Engineer: The target is an anti-sigma factor from Acidimicrobiia: MSEHPTAESGPPQRTVGLEIPAEFRFVSMARVAAASLAAELDPAIDDLEDLRVAVNELVGILVEAAEGGTILIRMWIEERTIHVSGRCLGEWAPTEPDQLARRILDATVDHHEIGDGAFRMLTHLSAE

The starting nanobody, numbered sequentially along its chain, is: QVQLVESGGGLVQAGGSLRLSCAASGFPIDDFNIAWYRQAPGKEREWVAAIVWGATFIKYADSVKGRFTISRDNAKNTVYLQMNSLKPEDTAVYYCYVGLSYHYWGQGTQVTVSA

Structure prediction before any mutation:
Amino acid sequence: MSEHPTAESGPPQRTVGLEIPAEFRFVSMARVAAASLAAELDPAIDDLEDLRVAVNELVGILVEAAEGGTILIRMWIEERTIHVSGRCLGEWAPTEPDQLARRILDATVDHHEIGDGAFRMLTHLSAE
Amino acid sequence: QVQLVESGGGLVQAGGSLRLSCAASGFPIDDFNIAWYRQAPGKEREWVAAIVWGATFIKYADSVKGRFTISRDNAKNTVYLQMNSLKPEDTAVYYCYVGLSYHYWGQGTQVTVSA
């Protein structure tokens, strides 16, 4: 029986993955999953609401860009930072987020990147 | 069919108040991000305020913070912009905009603030 700990070396021990159809009616599943994962840290209510808003926007942008198919979403926590990434698994059209979307994301997460049919974001979850 | 119709603009003296309305049809406003923009003559259209789905996220441009309030009435499918302590530099055509997934602009309503 091996007793060696490698606990800190594995990147996503709490990775949640989901694959949704590229349709707006399924975006809420990504919001619920992200909020459920974040809730393990007992975050401030405002941070949790910001997270829901940001995930809705980012996944919605991919749904709009997709030309059918599915979206793969991954989310995980490192310390008190939640990470969310998404990408179109099928074809997609280049689509720029509009100014409103960019303002929402700038106001709700610490970092976001969008492009090439994908996004990633991260944000710190303050203790309640 | 998506429509946004602004109303409530007009002429008002500096220091006065106006309330703008953005009546939406073709979609429930509670499920979408709605924003107010404005455009003064010879200027680019600038963002003023936004209210995000679920009413949990509201943001304002620095130039209007403390003076303007965005809100909505889901039963009337309408977003409002209450504008207080108006200044001549608030003079503009005010537009309502729905973002993802429609990206649709209203026709605009004129606000004129006299000194």
């Amino acid at each position: 029986m091996s007793e060696h700990p490698t606990a800190e070396s594995g990147p996503p021990q709490r990775t949640v993955g989901l694959e949704i159809p590229a349709e707006f009616r399924f975006v809420s599943m990504a919001r619920v999953a992200a909020a459920s994962l974040a809730a393990e840290l007992d975050p401030a209510i405002d941070d949790l609401e910001d997270l829901r808003v940001a995930v809705n926007e980012l996944v919605g942008i991919l749904v709009e860009a997709a030309e059918g198919g599915t979206i793969l979403i991954r989310m995980w926590i490192e310390e008190r930072t939640i990470h969310v990434s998404g990408r179109c698994l099928g074809e997609w059209a280049p689509t720029e987020p509009d100014q409103l979307a960019r303002r929402i994301l700038d106001a709700t997460v610490d970092h976001h990147e969008i492009g090439d049919g994908a996004f990633r974001m991260l944000t710190h979850l303050s203790a309640e | 069919q998506v429509q946004l119709v602004e109303s409530g603009g007009g002429l008002v003296q500096a220091g006065g108040s106006l309330r703008l309305s953005c009546a939406a049809s073709g979609f429930p406003i509670d499920d979408f991000n709605i924003a107010w923009y404005r455009q003064a003559p010879g200027k680019e259209r600038e963002w003023v305020a936004a209210i995000v789905w679920g009413a949990t996220f509201i943001k304002y441009a620095d130039s209007v913070k403390g003076r303007f309030t965005i809100s909505r009435d889901n039963a009337k499918n309408t977003v409002y912009l209450q504008m207080n302590s108006l200044k001549p530099e608030d003079t503009a055509v005010y537009y309502c905009y729905v973002g993802l997934s429609y990206h649709y602009w209203g026709q605009g309503t004129q606000v004129t603030v006299s000194a």

Analyst: Every structure and outcome here is a computed prediction, without experimental confirmation.

Engineer: Should the binder replacement Asn33Tyr be considered a gain-of-binding variant?

Analyst: No, predicted binding falls sharply. In CDR1, Asn33 hydrogen-bonds to target Glu57 and rests against Ile104. With tyrosine, the binder cannot be placed reliably, perhaps because the ring is too bulky there. The starting design remains the current lead.

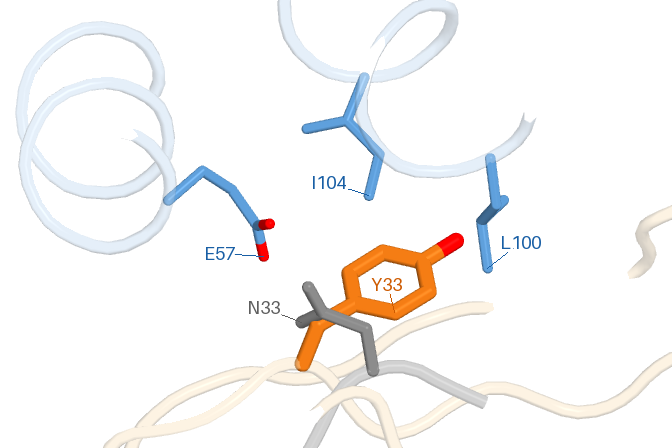
Asn33Tyr is shown with the old side chain gray, the new one orange, and target Glu57, Leu100 and Ile104 blue. The close-ups each come from a single predicted structure, whose polar contacts are dashed; some don't hold up in repeat predictions, and the text doesn't count them.

Engineer: What does Leu100Gly in CDR3 do to binding?

Analyst: Nothing notable; predicted binding holds steady. The leucine's contacts with target Phe24, Gly60 and Glu64 give way to a backbone hydrogen bond to Asp98. The binder shifts, its Trp53 reaching target Phe24 and Val27 while its Tyr37 leaves target Gln99. Gains and losses may cancel, and the candidate is not kept.

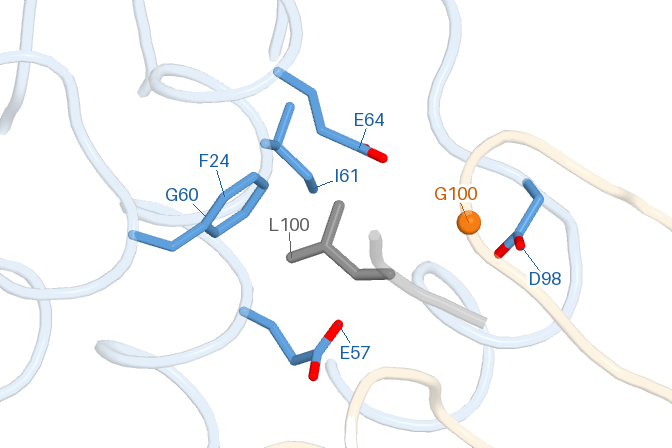
Binder Leu100Gly is shown with target Phe24, Gly60, Glu64 and Asp98.

Engineer: Is binding gained or reduced with Trp53Leu, Phe57His, Gly99Tyr and Leu100Met?

Analyst: Greatly reduced, in the prediction. In CDR2, Trp53 lies against target Arg31 and Arg52, and binder Phe57 against target Ala107 and Thr108. With these and the two CDR3 residues replaced, no dependable arrangement emerges. No single replacement can be blamed, and all are dropped.

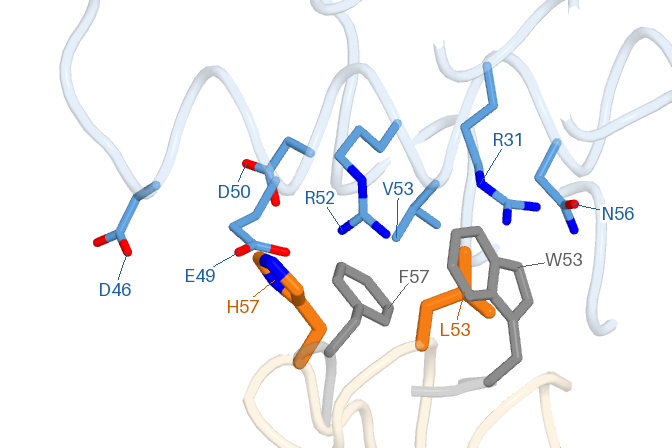
Phe57His and Trp53Leu appear with target Arg31, Glu49 and Arg52.

Engineer: Would you expect Lys59Arg with Ser101Val to loosen this binder's hold?

Analyst: No, the predicted hold is about the same. Arginine in CDR2 only grazes target Ala107, which the lysine rests against, while valine in CDR3 keeps the serine's contact with target Phe24. Neither is carried forward.

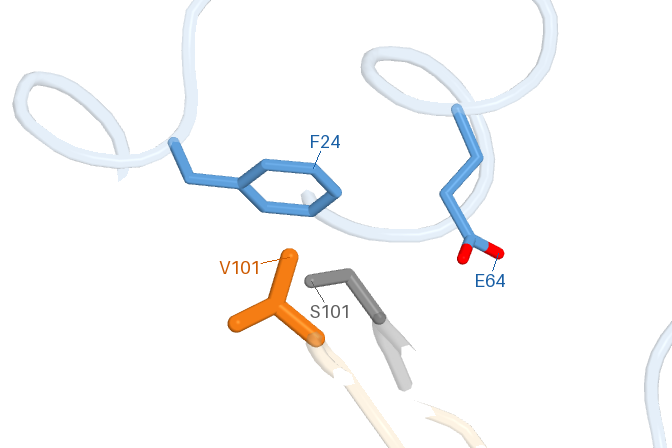
Ser101Val is shown with target Phe24 and Glu64.

Engineer: Should the candidate with Val52Ile, Trp53Arg, Ala55Met and Leu100Gly be considered a gain-of-binding variant?

Analyst: Yes, it makes a large predicted gain. The binder shifts, and its residue 53 leaves target Arg31 and Arg52. As arginine, it forms salt bridges with target Glu57 and Glu64, touches Phe24 and Gly60, and hydrogen-bonds through its backbone to Asn56. Binder Met55, where alanine has no steady contact, lies against target Arg31, Arg52, Val53 and Asn56. Binder Ile52 keeps target Ile104 but loses Val53, and the backbone of binder Gly100 bonds to target Asp98.

Placing a positive charge by two glutamates plausibly helps, but the four replacements share the credit. This becomes the current lead.

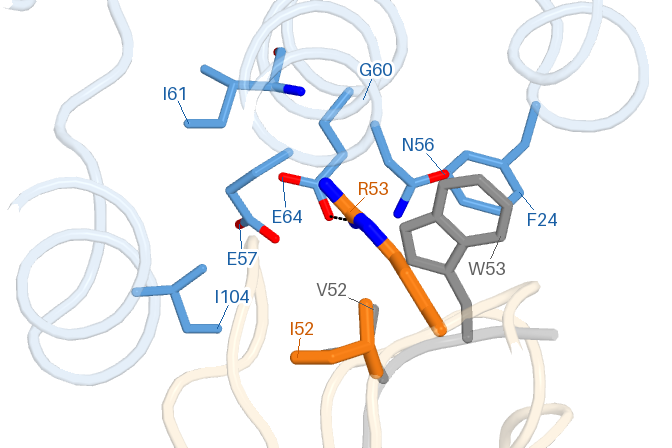
Trp53Arg and Val52Ile appear with target Phe24, Glu57, Glu64 and Ile104, the old binder overlaid on the new pose.

Engineer: What does Gly100Arg do to binding?

Analyst: It weakens predicted binding severely. The arginine keeps the backbone bond to target Asp98 and adds salt bridges to Glu57 and Glu64, which looks favorable. However, binder Arg53 already pairs with those glutamates, so the arginines may compete. Binder Tyr97 and Trp105 also lose packing against target Asp98 and Gln99, respectively. Glycine stays.

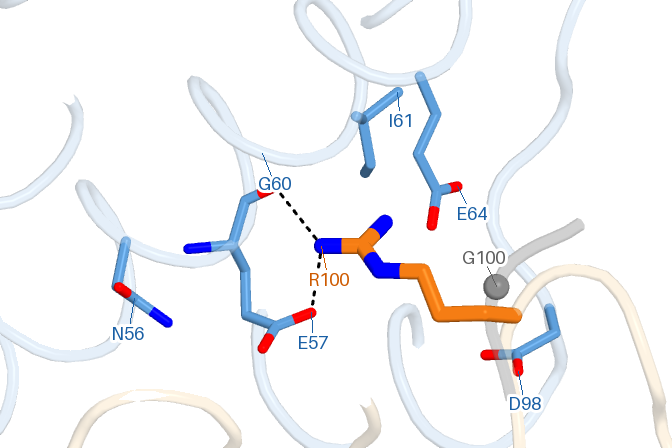
Gly100Arg is shown with target Glu57, Glu64 and Asp98.

Engineer: Is binding gained or reduced with Arg53Trp and Met55Ile?

Analyst: Much reduced, as modelled. Tryptophan cannot make the salt bridges to target Glu57 and Glu64, and branched isoleucine has less reach than methionine toward target Arg52 and Val53. Either could matter, but there is no trustworthy complex to inspect. The current lead stands.

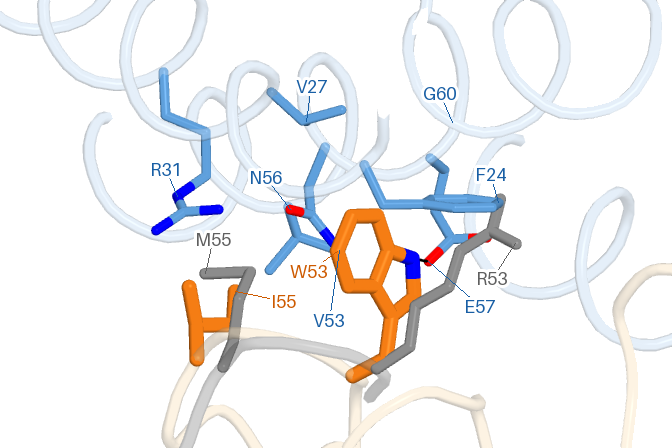
Arg53Trp and Met55Ile appear with target Phe24, Arg31, Val53 and Glu57.

Engineer: Would you expect Asn33Asp with Arg53Trp to loosen the hold?

Analyst: Yes, the predicted hold loosens. Binder residue 33 trades its hydrogen bond to target Glu57 for a negative charge beside it. Tryptophan touches target Phe24, Val27 and Asn56, but the salt bridges disappear. Both changes seem poorly suited to an acidic patch, and neither is kept.

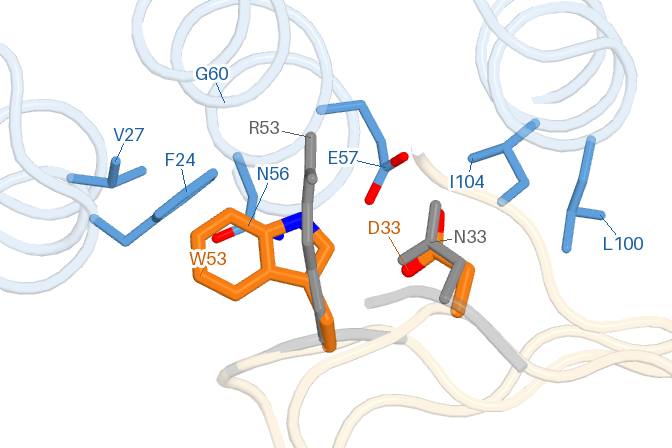
Arg53Trp and Asn33Asp appear with target Phe24, Val27, Asn56 and Glu57.

Engineer: Should Ile34Met with Tyr102Leu be considered a gain-of-binding variant?

Analyst: Yes, it is predicted to gain binding. Ile34 in CDR1 only brushes target Leu100, while Tyr102 in CDR3 and both new residues lack steady target contacts. The backbone of binder Ser101 gains a hydrogen bond to target Glu64, so the effect may be indirect, through loop shape. The pair joins the current lead.

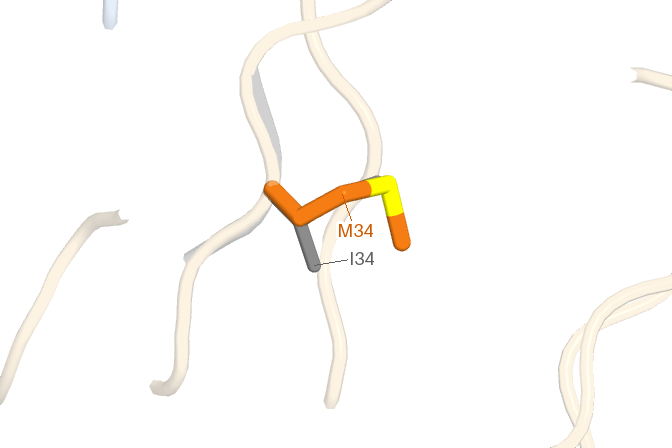
Ile34Met is shown with no target residue near enough to draw.

Engineer: What do Asp31Asn, Asn33Asp, Arg53Trp and Thr56Asp do to binding?

Analyst: They weaken it in the prediction. Binder Asp33 again puts like charge beside target Glu57, and tryptophan gives up both salt bridges, which probably accounts for the loss. Binder Asn31 has no steady contact, and Asp56 only skims target Glu49. The candidate is set aside.

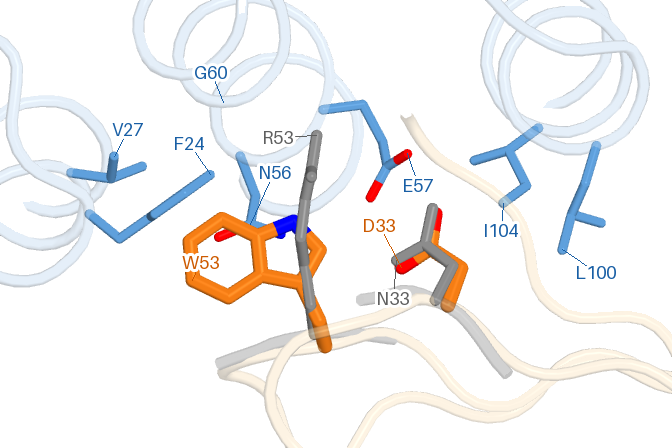
Arg53Trp and Asn33Asp are shown with target Phe24, Val27, Glu57 and Leu100.

Engineer: Is binding gained or reduced with Asn33Ser, Arg53Trp, Met55Ile and Gly100Arg?

Analyst: Reduced, by a wide predicted margin. Serine loses the hydrogen bond to target Glu57, and isoleucine keeps target Arg31 and Asn56 but loses Arg52 and Val53. Tryptophan hydrogen-bonds to target Glu57 and the new arginine pairs with Glu64, yet these apparently cannot make up for what is removed. None is kept.

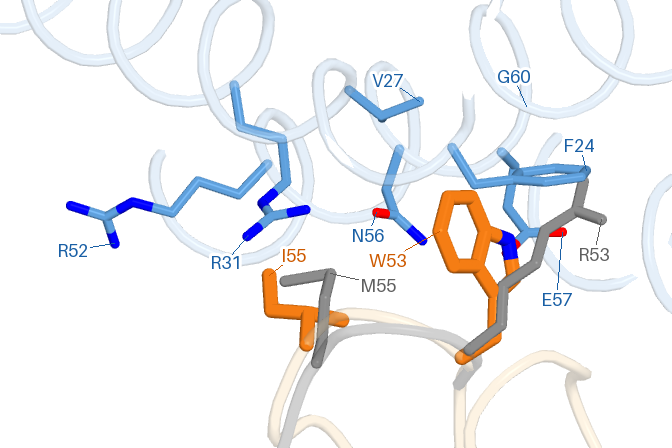
Arg53Trp and Met55Ile are shown with target Phe24, Arg31, Asn56 and Glu57.

Engineer: Would you expect Phe57Ser to loosen the hold?

Analyst: No, it is predicted to tighten it. In the current lead, this CDR2 ring lies against target Glu49 and Val53. Serine instead hydrogen-bonds to Glu49, and binder Ile52 regains target Val53. A small hydroxyl probably suits the carboxylate better than a nonpolar ring does. Serine is carried forward.

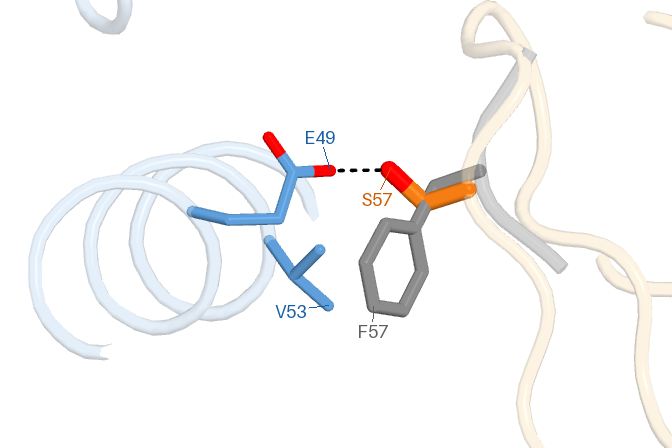
Phe57Ser is shown with target Glu49 and Val53.

Engineer: Should the candidate with Ala50Ser, Arg53Tyr, Gly54Ser and Gly100Leu be considered a gain-of-binding variant?

Analyst: No, the predicted loss is large. Tyrosine hydrogen-bonds to target Arg31 in place of the glutamate salt bridges. Leucine recovers target Phe24, Gly60 and Glu64 but forfeits the backbone bond to Asp98. The binder shifts, its Met55 leaving target Arg31 and Asn56, while the serines make little or no contact. The causes cannot be separated, and the current lead stays.

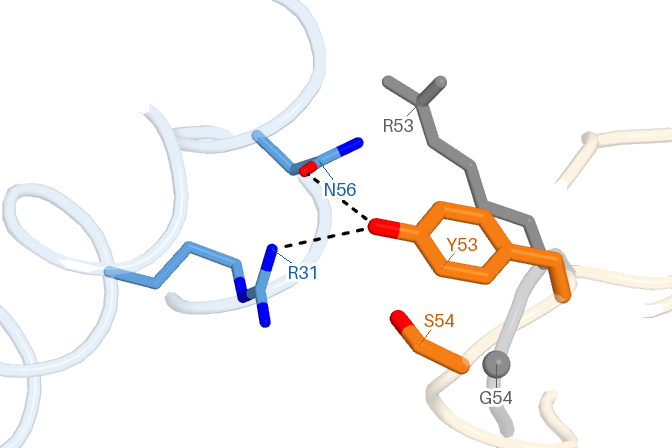
Arg53Tyr and Gly54Ser appear with target Arg31 and Asn56, the old binder overlaid on the new pose.

Engineer: What do Asp31Leu and Gly100Arg do to binding?

Analyst: They greatly weaken computed binding. Binder residue 31 has no steady contact either way. Arginine adds salt bridges to target Glu57 and Glu64, a hydrogen bond to the Gly60 backbone and contact with Ile61. These additions do not explain the loss, though it matches Gly100Arg alone. Both are dropped.

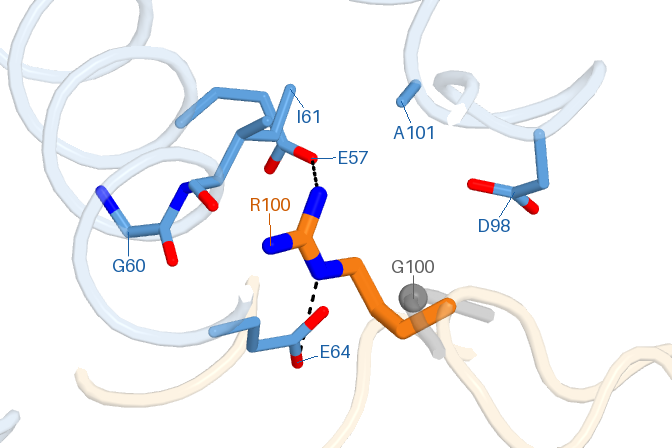
Gly100Arg appears with target Glu57, Gly60, Ile61 and Glu64.

Engineer: Is binding gained or reduced with Arg53Thr?

Analyst: Sharply reduced, by prediction. Threonine keeps the backbone bond to target Asn56 but loses both salt bridges and the contacts with Phe24 and Gly60. As the only replacement, it points to the arginine side chain itself as important. Arginine stays.

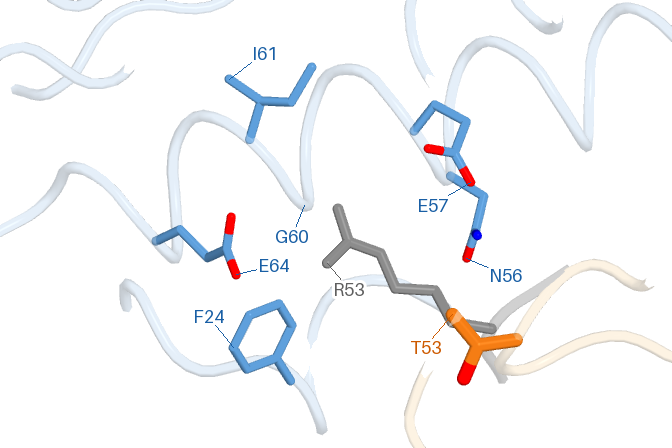
Arg53Thr is shown with target Phe24, Asn56, Glu57 and Glu64.

Engineer: Which design is best overall?

Analyst: The current lead, predicted to bind far better than the start, carries Ile34Met, Val52Ile, Trp53Arg, Ala55Met, Phe57Ser, Leu100Gly and Tyr102Leu. Its sequence is: QVQLVESGGGLVQAGGSLRLSCAASGFPIDDFNMAWYRQAPGKEREWVAAIIRGMTSIKYADSVKGRFTISRDNAKNTVYLQMNSLKPEDTAVYYCYVGGSLHYWGQGTQVTVSA

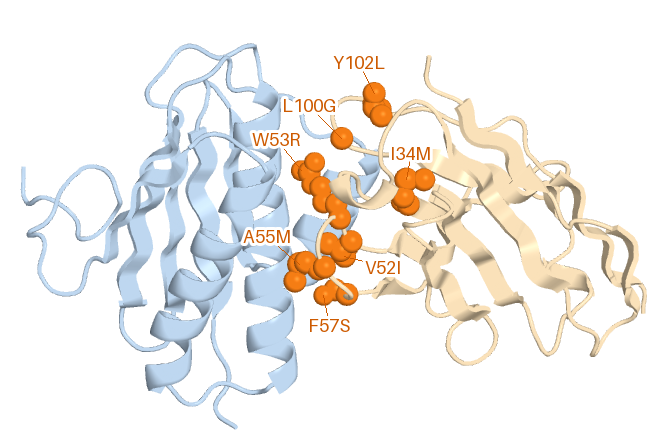
The final complex shows the target pale blue, the binder pale orange, and side chains that differ from the start as orange spheres.

Engineer: What does this target want from a binder?

Analyst: The predictions favor a long, positive side chain at binder position 53, with arginine spanning target Glu57 and Glu64. They also favor small, neutral hydrogen-bonding residues: Asn33 for target Glu57, and Ser57 for target Glu49.

Around these, binder Ile52 meets target Val53 and Ile104, binder Met55 reaches target Arg31 and Arg52, and binder Tyr97 and the Gly100 backbone bond to target Asp98. Ile52, Met55 and Gly100 bring a predicted gain only as part of a group, as do Met34 and Leu102.

The predictions disfavor losing Arg53, adding a second arginine at binder position 100, and placing a bulky ring, or probably a negative charge, at binder position 33.